A nanobody against a DUF493 domain-containing protein

The nanobody covers a surface made mostly of beta strands on its target, a DUF493 domain-containing protein from a Gammaproteobacteria bacterium. Aliphatic side chains and tyrosines lie there among serines, a glutamine and a lysine. All structures and binding outcomes here are computed predictions, not measurements.

Target: MEDNETLMTFPCDFSIKAIGKSSDTIETTVLNIIRHHAERAKTSATQASSGGKYTSITVTFQATSQQQLDKIYQQLGQEPDIHYVL

Starting nanobody: QVQLQESGGGLVQAGGSLRLSCAASGTTSPPIVMGWYRQAPGKEREFVAAITINGFTYYADSVKGRFTISRDNAKNTVYLQMNSLKPEDTAVYYCAVALDVEEILDDDYYWGQGTQVTVSS

Backbone model:
């Protein structure tokens, strides 16, 4: 019942940052999960750690509801190579 | 400057429960990740649990179903509810926070001083 930080109005531009192990597939994995729920999602930034072990993938899309966001976060969180989703 | 204040450790019988708290101060915004690591004597520090600013939780396999992490963003405080404790959970538990993505990418967290948890048979 607690309503913390519910300042969003939909639709809105939204960015999700996924952080995980660097690989040839990490960006495509993140992007495909998000595109299942937001067809026009696009990668807007990538950033690798100084040692190249971890990568941050930023995907920007139009968020249309809290339910859509919850599904995206849930599915990203199920990926073994994704450490955090922000 | 970031300061972390841990509390809630102690001695408990196997099967018992403890609740750890860690309050973060000296930040201009809530940490994007808050979490707990632990280190038993003679072992490397290991990940236990983390929670993001968005409320998503992550757990080591060894604690799933027994530990619950939560945070109170108004207090910049992270909690670890530890149930069904086992002797192998005995360790010093460290609070860890990251303020931004670069700290996560470079493994450059802010660390607490640690609080001892001892689980007796």
């Amino acid at each position: 019942m607690e309503d913390n930080e519910t300042l969003m109005t939909f639709p809105c531009d939204f960015s999700i940052k996924a952080i995980g192990k660097s690989s040839d597939t990490i960006e495509t994995t993140v992007l495909n999960i998000i595109r299942h729920h937001a067809e026009r999602a696009k990668t807007s930034a990538t950033q690798a750690s100084s040692g190249g072990k971890y990568t941050s993938i930023t995907v920007t899309f139009q968020a249309t509801s809290q339910q859509q966001l919850d599904k995206i976060y849930q599915q990203l969180g199920q990926e073994p190579d994704i450490h955090y989703v922000l | 400057q970031v300061q972390l204040q841990e509390s809630g450790g102690g001695l408990v019988q196997a099967g018992g429960s403890l609740r750890l708290s860690c309050a973060a101060s000296g930040t201009t915004s809530p940490p994007i990740v808050m979490g707990w690591y632990r280190q038993a004597p003679g072992k490397e520090r290991e990940f236990v649990a983390a929670i993001t600013i968005n409320g998503f939780t992550y757990y080591a396999d060894s604690v799933k179903g027994r530990f619950t992490i939560s945070r109170d963003n108004a207090k910049n405080t992270v909690y670890l509810q530890m149930n069904s404790l086992k002797p192998e959970d005995t360790a010093v538990y460290y609070c860890a926070v990251a303020l931004d993505v670069e700290e996560i990418l470079d493994d450059d967290y802010y660390w607490g001083q640690g609080t001892q948890v001892t689980v007796s048979s």

Numbering runs sequentially along each chain, not by an antibody scheme. At the start, CDR1 and CDR2 gather around target Y84 to L86, while CDR3 reaches across K17 and I19 to the stretch from Q47 to S56. Each mutant is made from, and compared with, the best design so far, called the baseline.

1. The swap is L to S at position 105 in CDR3, where leucine lies against target Q47, S49, Y54, T55 and S56. The modelled interaction gets weaker. The mutant cannot be placed reliably, so lost nonpolar packing is only a plausible explanation.

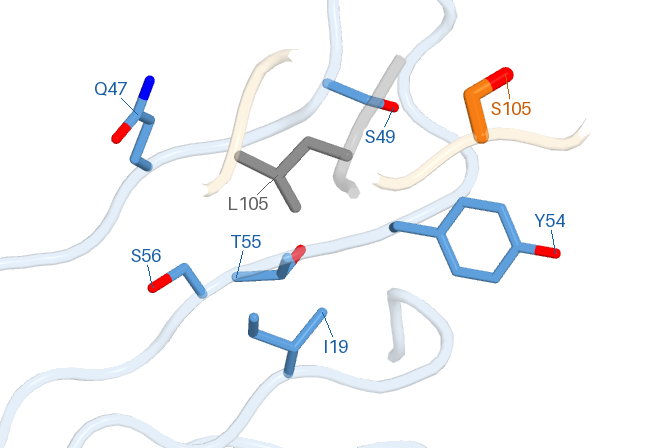
L to S at position 105, overlaid on the baseline pose near target Q47 and Y54, with the old side chain gray, the new orange and target residues blue. In every panel, a dashed line is a polar contact in that particular model; the description keeps to bonds found in a majority of the models.

2. The same leucine, with the same neighbours, is changed by L to Y at position 105. This weakens the modelled interaction. Tyrosine touches target I19, S49 and Y54 and hydrogen-bonds to S56, but binder V101, E102 and D106 lose contacts, suggesting that the ring disturbs the loop.

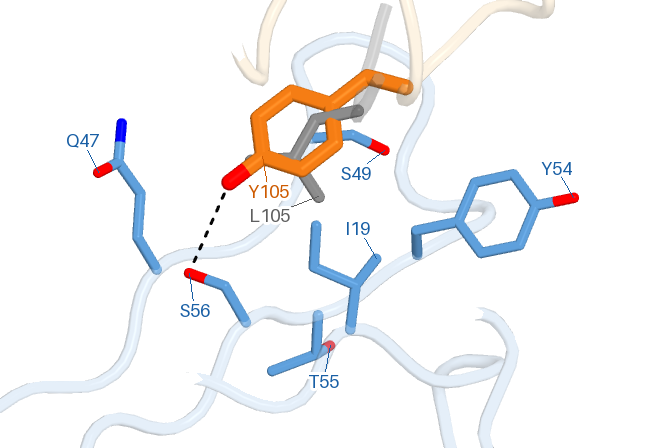
L to Y at position 105, beside target I19, Y54 and S56.

3. In CDR2, T to F at position 52 replaces a threonine resting on target L86. The modelled interaction comes out weaker. No dependable pose shows why, though the ring may be too large.

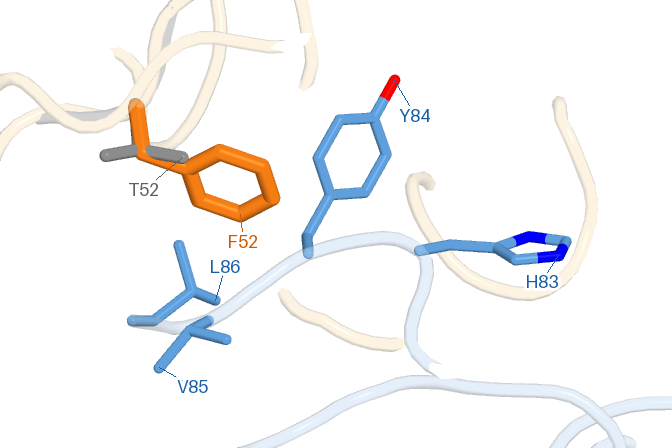
T to F at position 52, overlaid on the baseline pose near target Y84 and L86.

4. D to P at position 106 removes a CDR3 aspartate that hydrogen-bonds to the backbone and side chain of target S50. The modelled interaction gets stronger, and this mutant becomes the baseline. Proline sits against target Y54 and the pose shifts: binder Y37, F47 and Y58 gain target Y54, H83 and G77 respectively, while binder F56 and V101 lose packing. Covering Y54 and stiffening the loop may outweigh those losses.

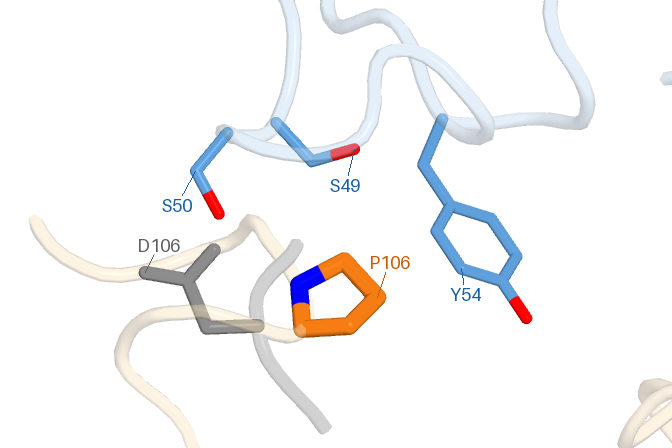
D to P at position 106, with target S49, S50 and Y54.

5. I to V at position 104 shortens a CDR3 residue that touches target K17, I19 and S56 and hydrogen-bonds through its backbone to Y84. The modelled interaction strengthens, so valine is carried forward. It trades contact with S56 for packing against Y84 and keeps the rest, while the backbone of binder V101 gains a hydrogen bond to target K17. The smaller side chain probably lets the loop settle better.

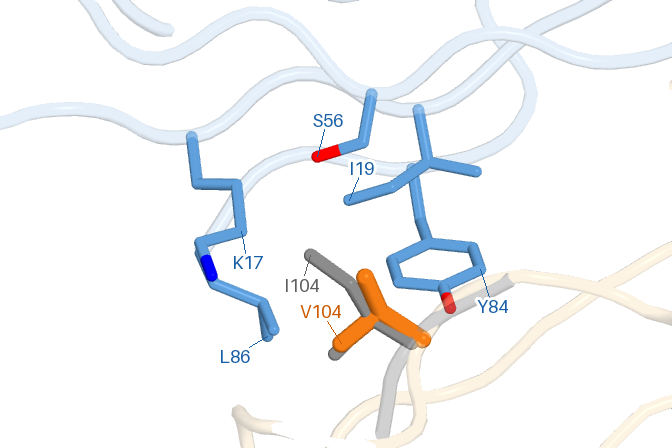
I to V at position 104, among target K17, I19 and Y84.

6. Next is L to W at position 105, where leucine now contacts target Q47, A48, Y54, T55 and S56. The modelled interaction becomes much weaker. Tryptophan keeps these neighbours and adds S49, but binder D107 loses its hydrogen bond to the target S50 backbone. Crowding is possible, though the contacts hardly explain so large a drop.

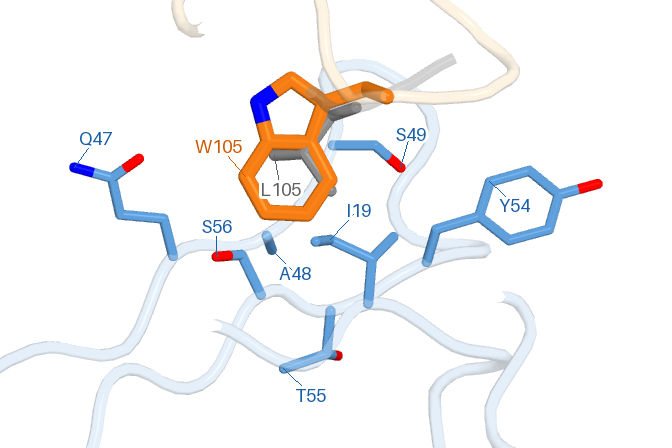
L to W at position 105, near target Q47, S49 and Y54.

7. Y to R at position 58 replaces a CDR2 tyrosine that lies against target G77, H83, Y84 and V85 and hydrogen-bonds to the V85 backbone. The result is a far weaker modelled interaction. Arginine bonds to the backbone of target G77, E79, P80 and I82 and touches P80 and H83, but leaves Y84 and V85. These polar contacts apparently cannot replace a ring seated on the strand.

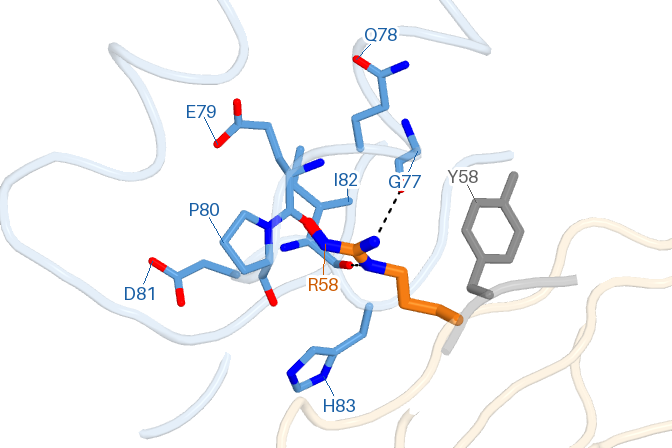
Y to R at position 58, alongside target G77 to H83.

8. In CDR3, D to Q at position 107 alters an aspartate that touches target S49 and S50 and hydrogen-bonds to the S50 backbone and side chain. The modelled interaction weakens. Glutamine retains S49 and the backbone bond but otherwise lets go of S50, whose hydroxyl probably suits the shorter carboxylate better.

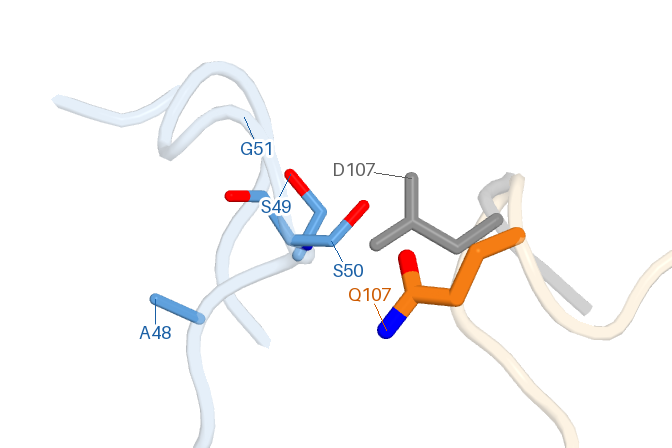
D to Q at position 107, by target S49 and S50.

9. A to F at position 98 enlarges a CDR3 residue that only grazes target Y84. The modelled interaction gets much weaker. Phenylalanine reaches target Y54 and the pose shifts. Despite new contacts elsewhere, binder F47 loses target H83, and binder Y58 loses packing with target G77 and V85. The ring seems to lever the nanobody out of position.

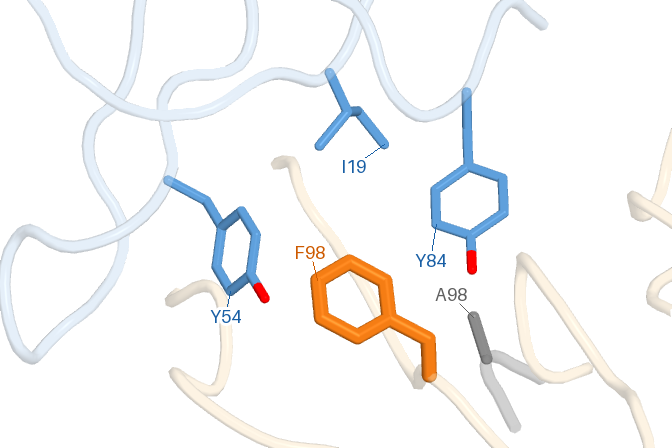
A to F at position 98, with target I19, Y54 and Y84.

10. L to Y at position 105 is now made between V104 and P106, replacing the leucine on target Q47, A48 and Y54 to S56. Here the modelled interaction weakens sharply. Tyrosine hydrogen-bonds to target S56 and the Q47 backbone but gives up A48, Y54 and T55, probably a poor exchange for leucine's fit.

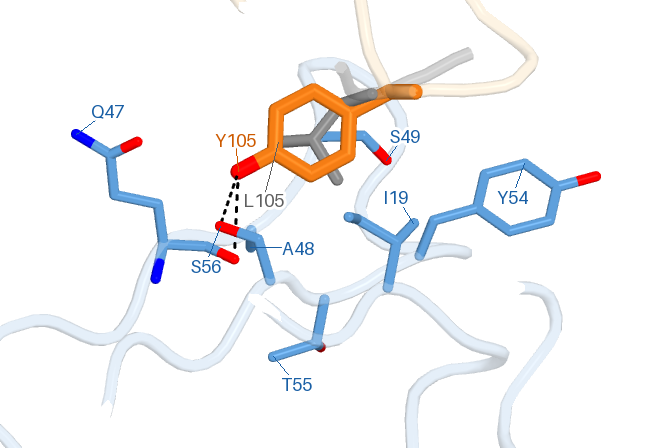
L to Y at position 105, near target Q47, A48 and S56.

11. V to R at position 101 changes a CDR3 residue whose contact is a backbone hydrogen bond to target K17. The modelled interaction gets stronger, and arginine joins the baseline. It keeps that bond, adds one to the target S15 backbone, and lies against K17 and L86. Its length likely provides packing and reach, despite the like charge on K17.

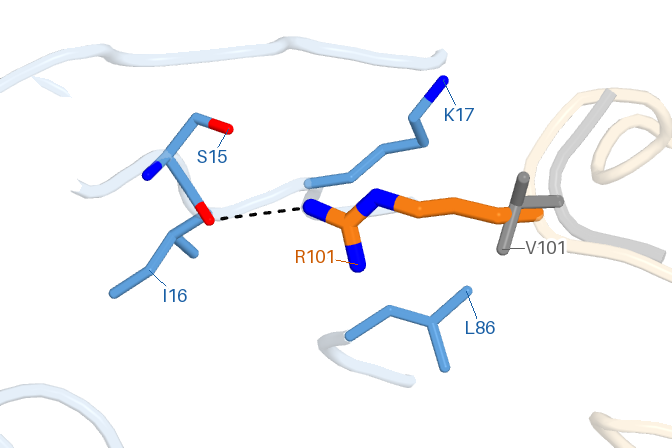
V to R at position 101, with target S15, K17 and L86.

12. Y to A at position 109 removes a CDR3 tyrosine that hydrogen-bonds to target Y84. A weaker modelled interaction follows. Alanine makes no lasting contact with the target, and nearby CDR3 contacts rearrange, so the tyrosine may help brace the loop.

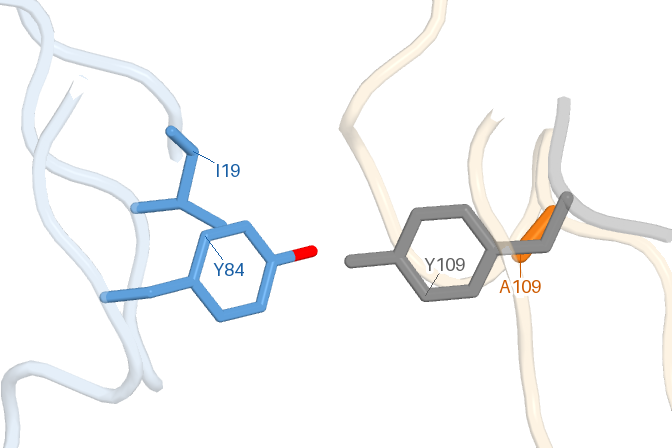
Y to A at position 109, near target I19 and Y84.

13. L to A at position 105 trims the leucine spanning target Q47, A48 and Y54 to S56. The modelled interaction is weaker than the baseline's. Alanine touches only target S49 and Y54, and binder V104 loses its hold on target K17, I19 and Y84. Leucine appears to help position its neighbour.

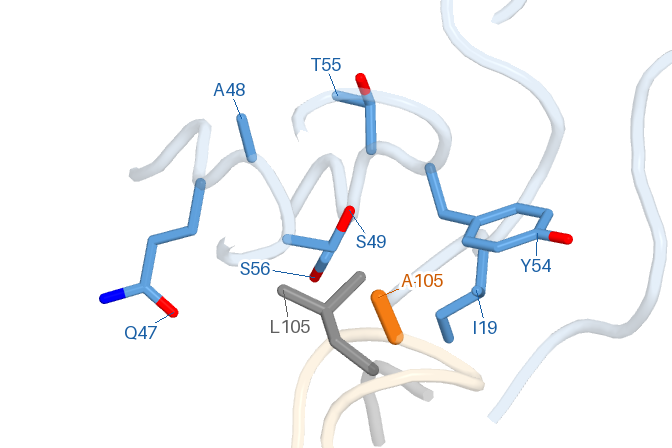
L to A at position 105, beside target I19, S49 and Y54.

14. With R101 present, L to Y at position 105 replaces leucine in that same site. The modelled interaction gets far weaker. Tyrosine packs broadly and again bonds to target Q47 and S56, but binder V33 and T52 lose target L86, and binder Y37 loses target Y54. Accommodating the ring seems to cost packing elsewhere.

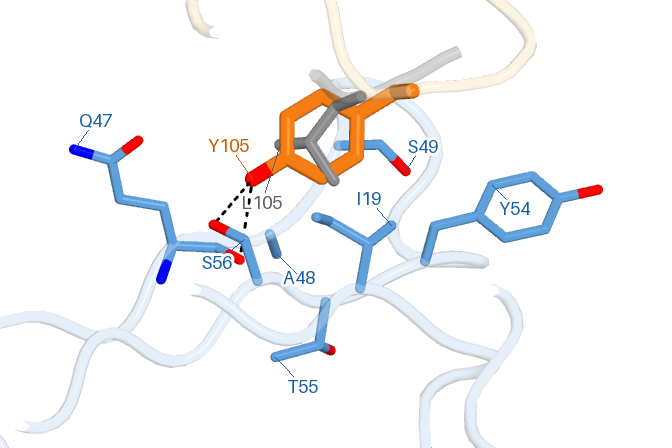
L to Y at position 105, among target Q47, Y54 and S56.

15. V to M at position 104 lengthens the residue that touches target K17 and I19 and bonds through its backbone to Y84. This greatly weakens the modelled interaction. Methionine keeps those contacts and adds packing with target Y84 and L86, while binder R101 loses L86. Competition for space may contribute, but the contacts leave the size of the loss unexplained.

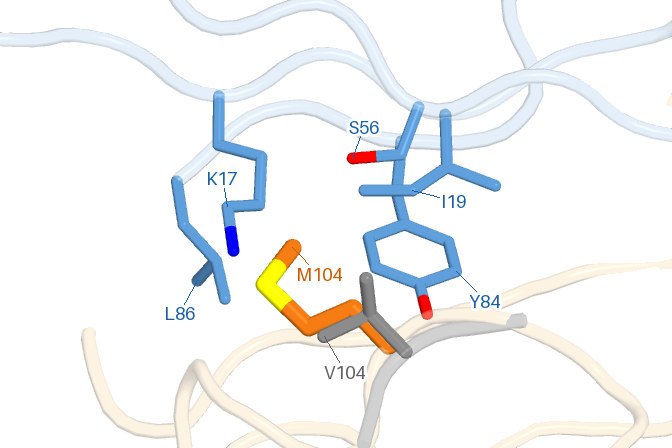
V to M at position 104, with target K17, Y84 and L86.

16. L to H at position 105 puts a polar ring where leucine meets target Q47, A48 and Y54 to S56. The modelled interaction turns much weaker. Histidine hydrogen-bonds to S56 but loses Y54 and T55, suggesting that it fills the site less well than a branched aliphatic group.

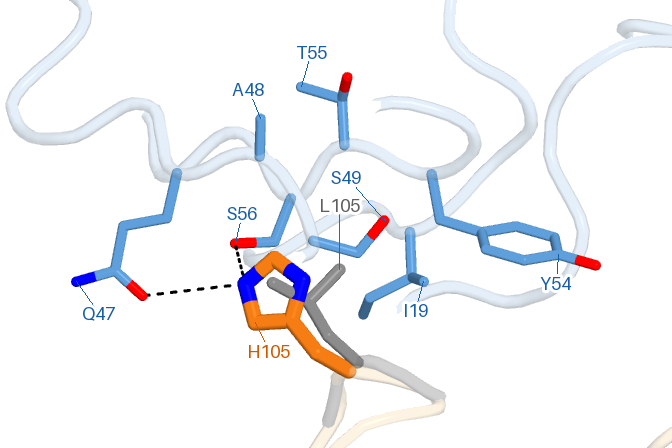
L to H at position 105, near target Y54, T55 and S56.

17. L to S at position 105 is repeated on the current baseline, where leucine has those same contacts. The modelled interaction is far weaker. Serine only brushes target S49, binder Y37 loses target Y54, and binder R101 leaves target L86, with its charge close to that of K17. Losing leucine's bulk probably unsettles the wider interface.

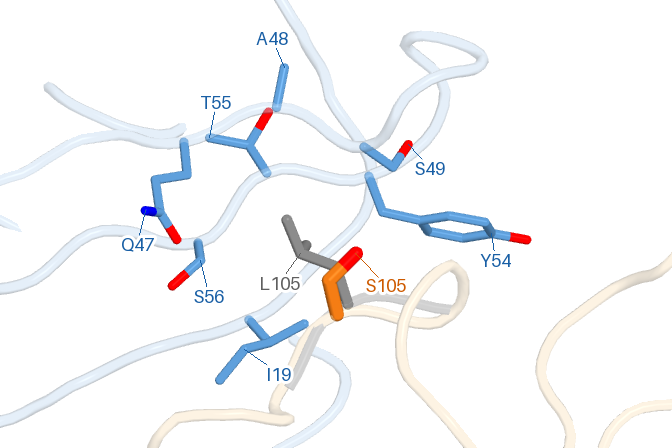
L to S at position 105, beside target S49 and Y54.

18. E to D at position 102 shortens a CDR3 glutamate in marginal contact with target K17. The modelled interaction is essentially unchanged, and the baseline keeps glutamate. Aspartate is just as peripheral, which likely explains the indifference.

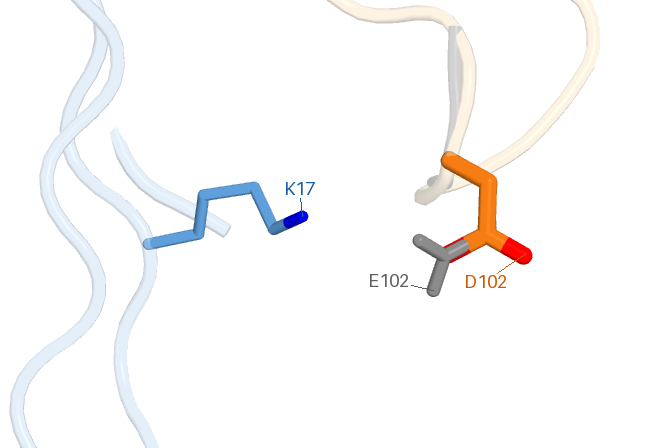
E to D at position 102, with target K17.

The best design combines D to P at position 106, I to V at position 104 and V to R at position 101. Its modelled interaction is far stronger than that of the starting nanobody, and its interface is predicted with moderate confidence.

Final nanobody: QVQLQESGGGLVQAGGSLRLSCAASGTTSPPIVMGWYRQAPGKEREFVAAITINGFTYYADSVKGRFTISRDNAKNTVYLQMNSLKPEDTAVYYCAVALDREEVLPDDYYWGQGTQVTVSS

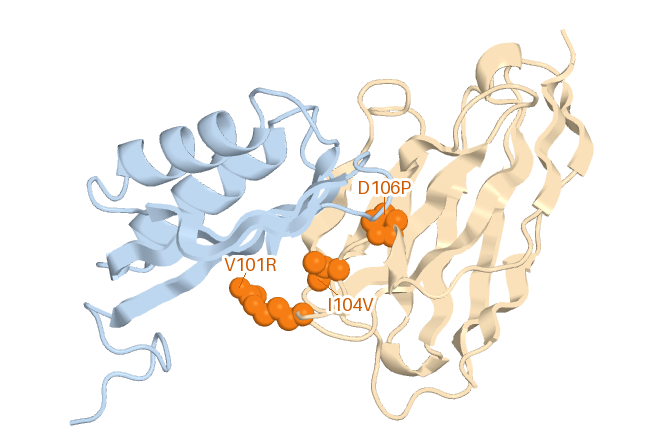
The whole final complex, with the target pale blue, the binder pale orange and the changed side chains R101, V104 and P106 as orange spheres.

The predictions favor a CDR3 with compact nonpolar side chains at its centre: valine at 104 on target K17 and I19, leucine at 105 across target Q47, A48 and Y54 to S56, and proline at 106 on target Y54. Around these they favor hydrogen-bonding residues of suitable reach: arginine at 101 for the target S15 backbone, aspartate at 107 for target S50, and tyrosine at 109 for target Y84. Position 102 accepts either acidic residue.

In CDR2, the preference is for tyrosine at 58 along target H83 to V85 and the small threonine at 52 beside target L86. Binder I32, V33 and A50 also cover that strand, framework Y37 and F47 meet target Y54 and H83, and framework E44 forms a salt bridge with target K53, though none of these is varied.

The predictions argue against bulky rings at 52 and 98, methionine at 104, and every replacement tried for L105, whether small, polar or aromatic. Extra contacts at one position are a poor guide on this surface, because they often come with losses elsewhere.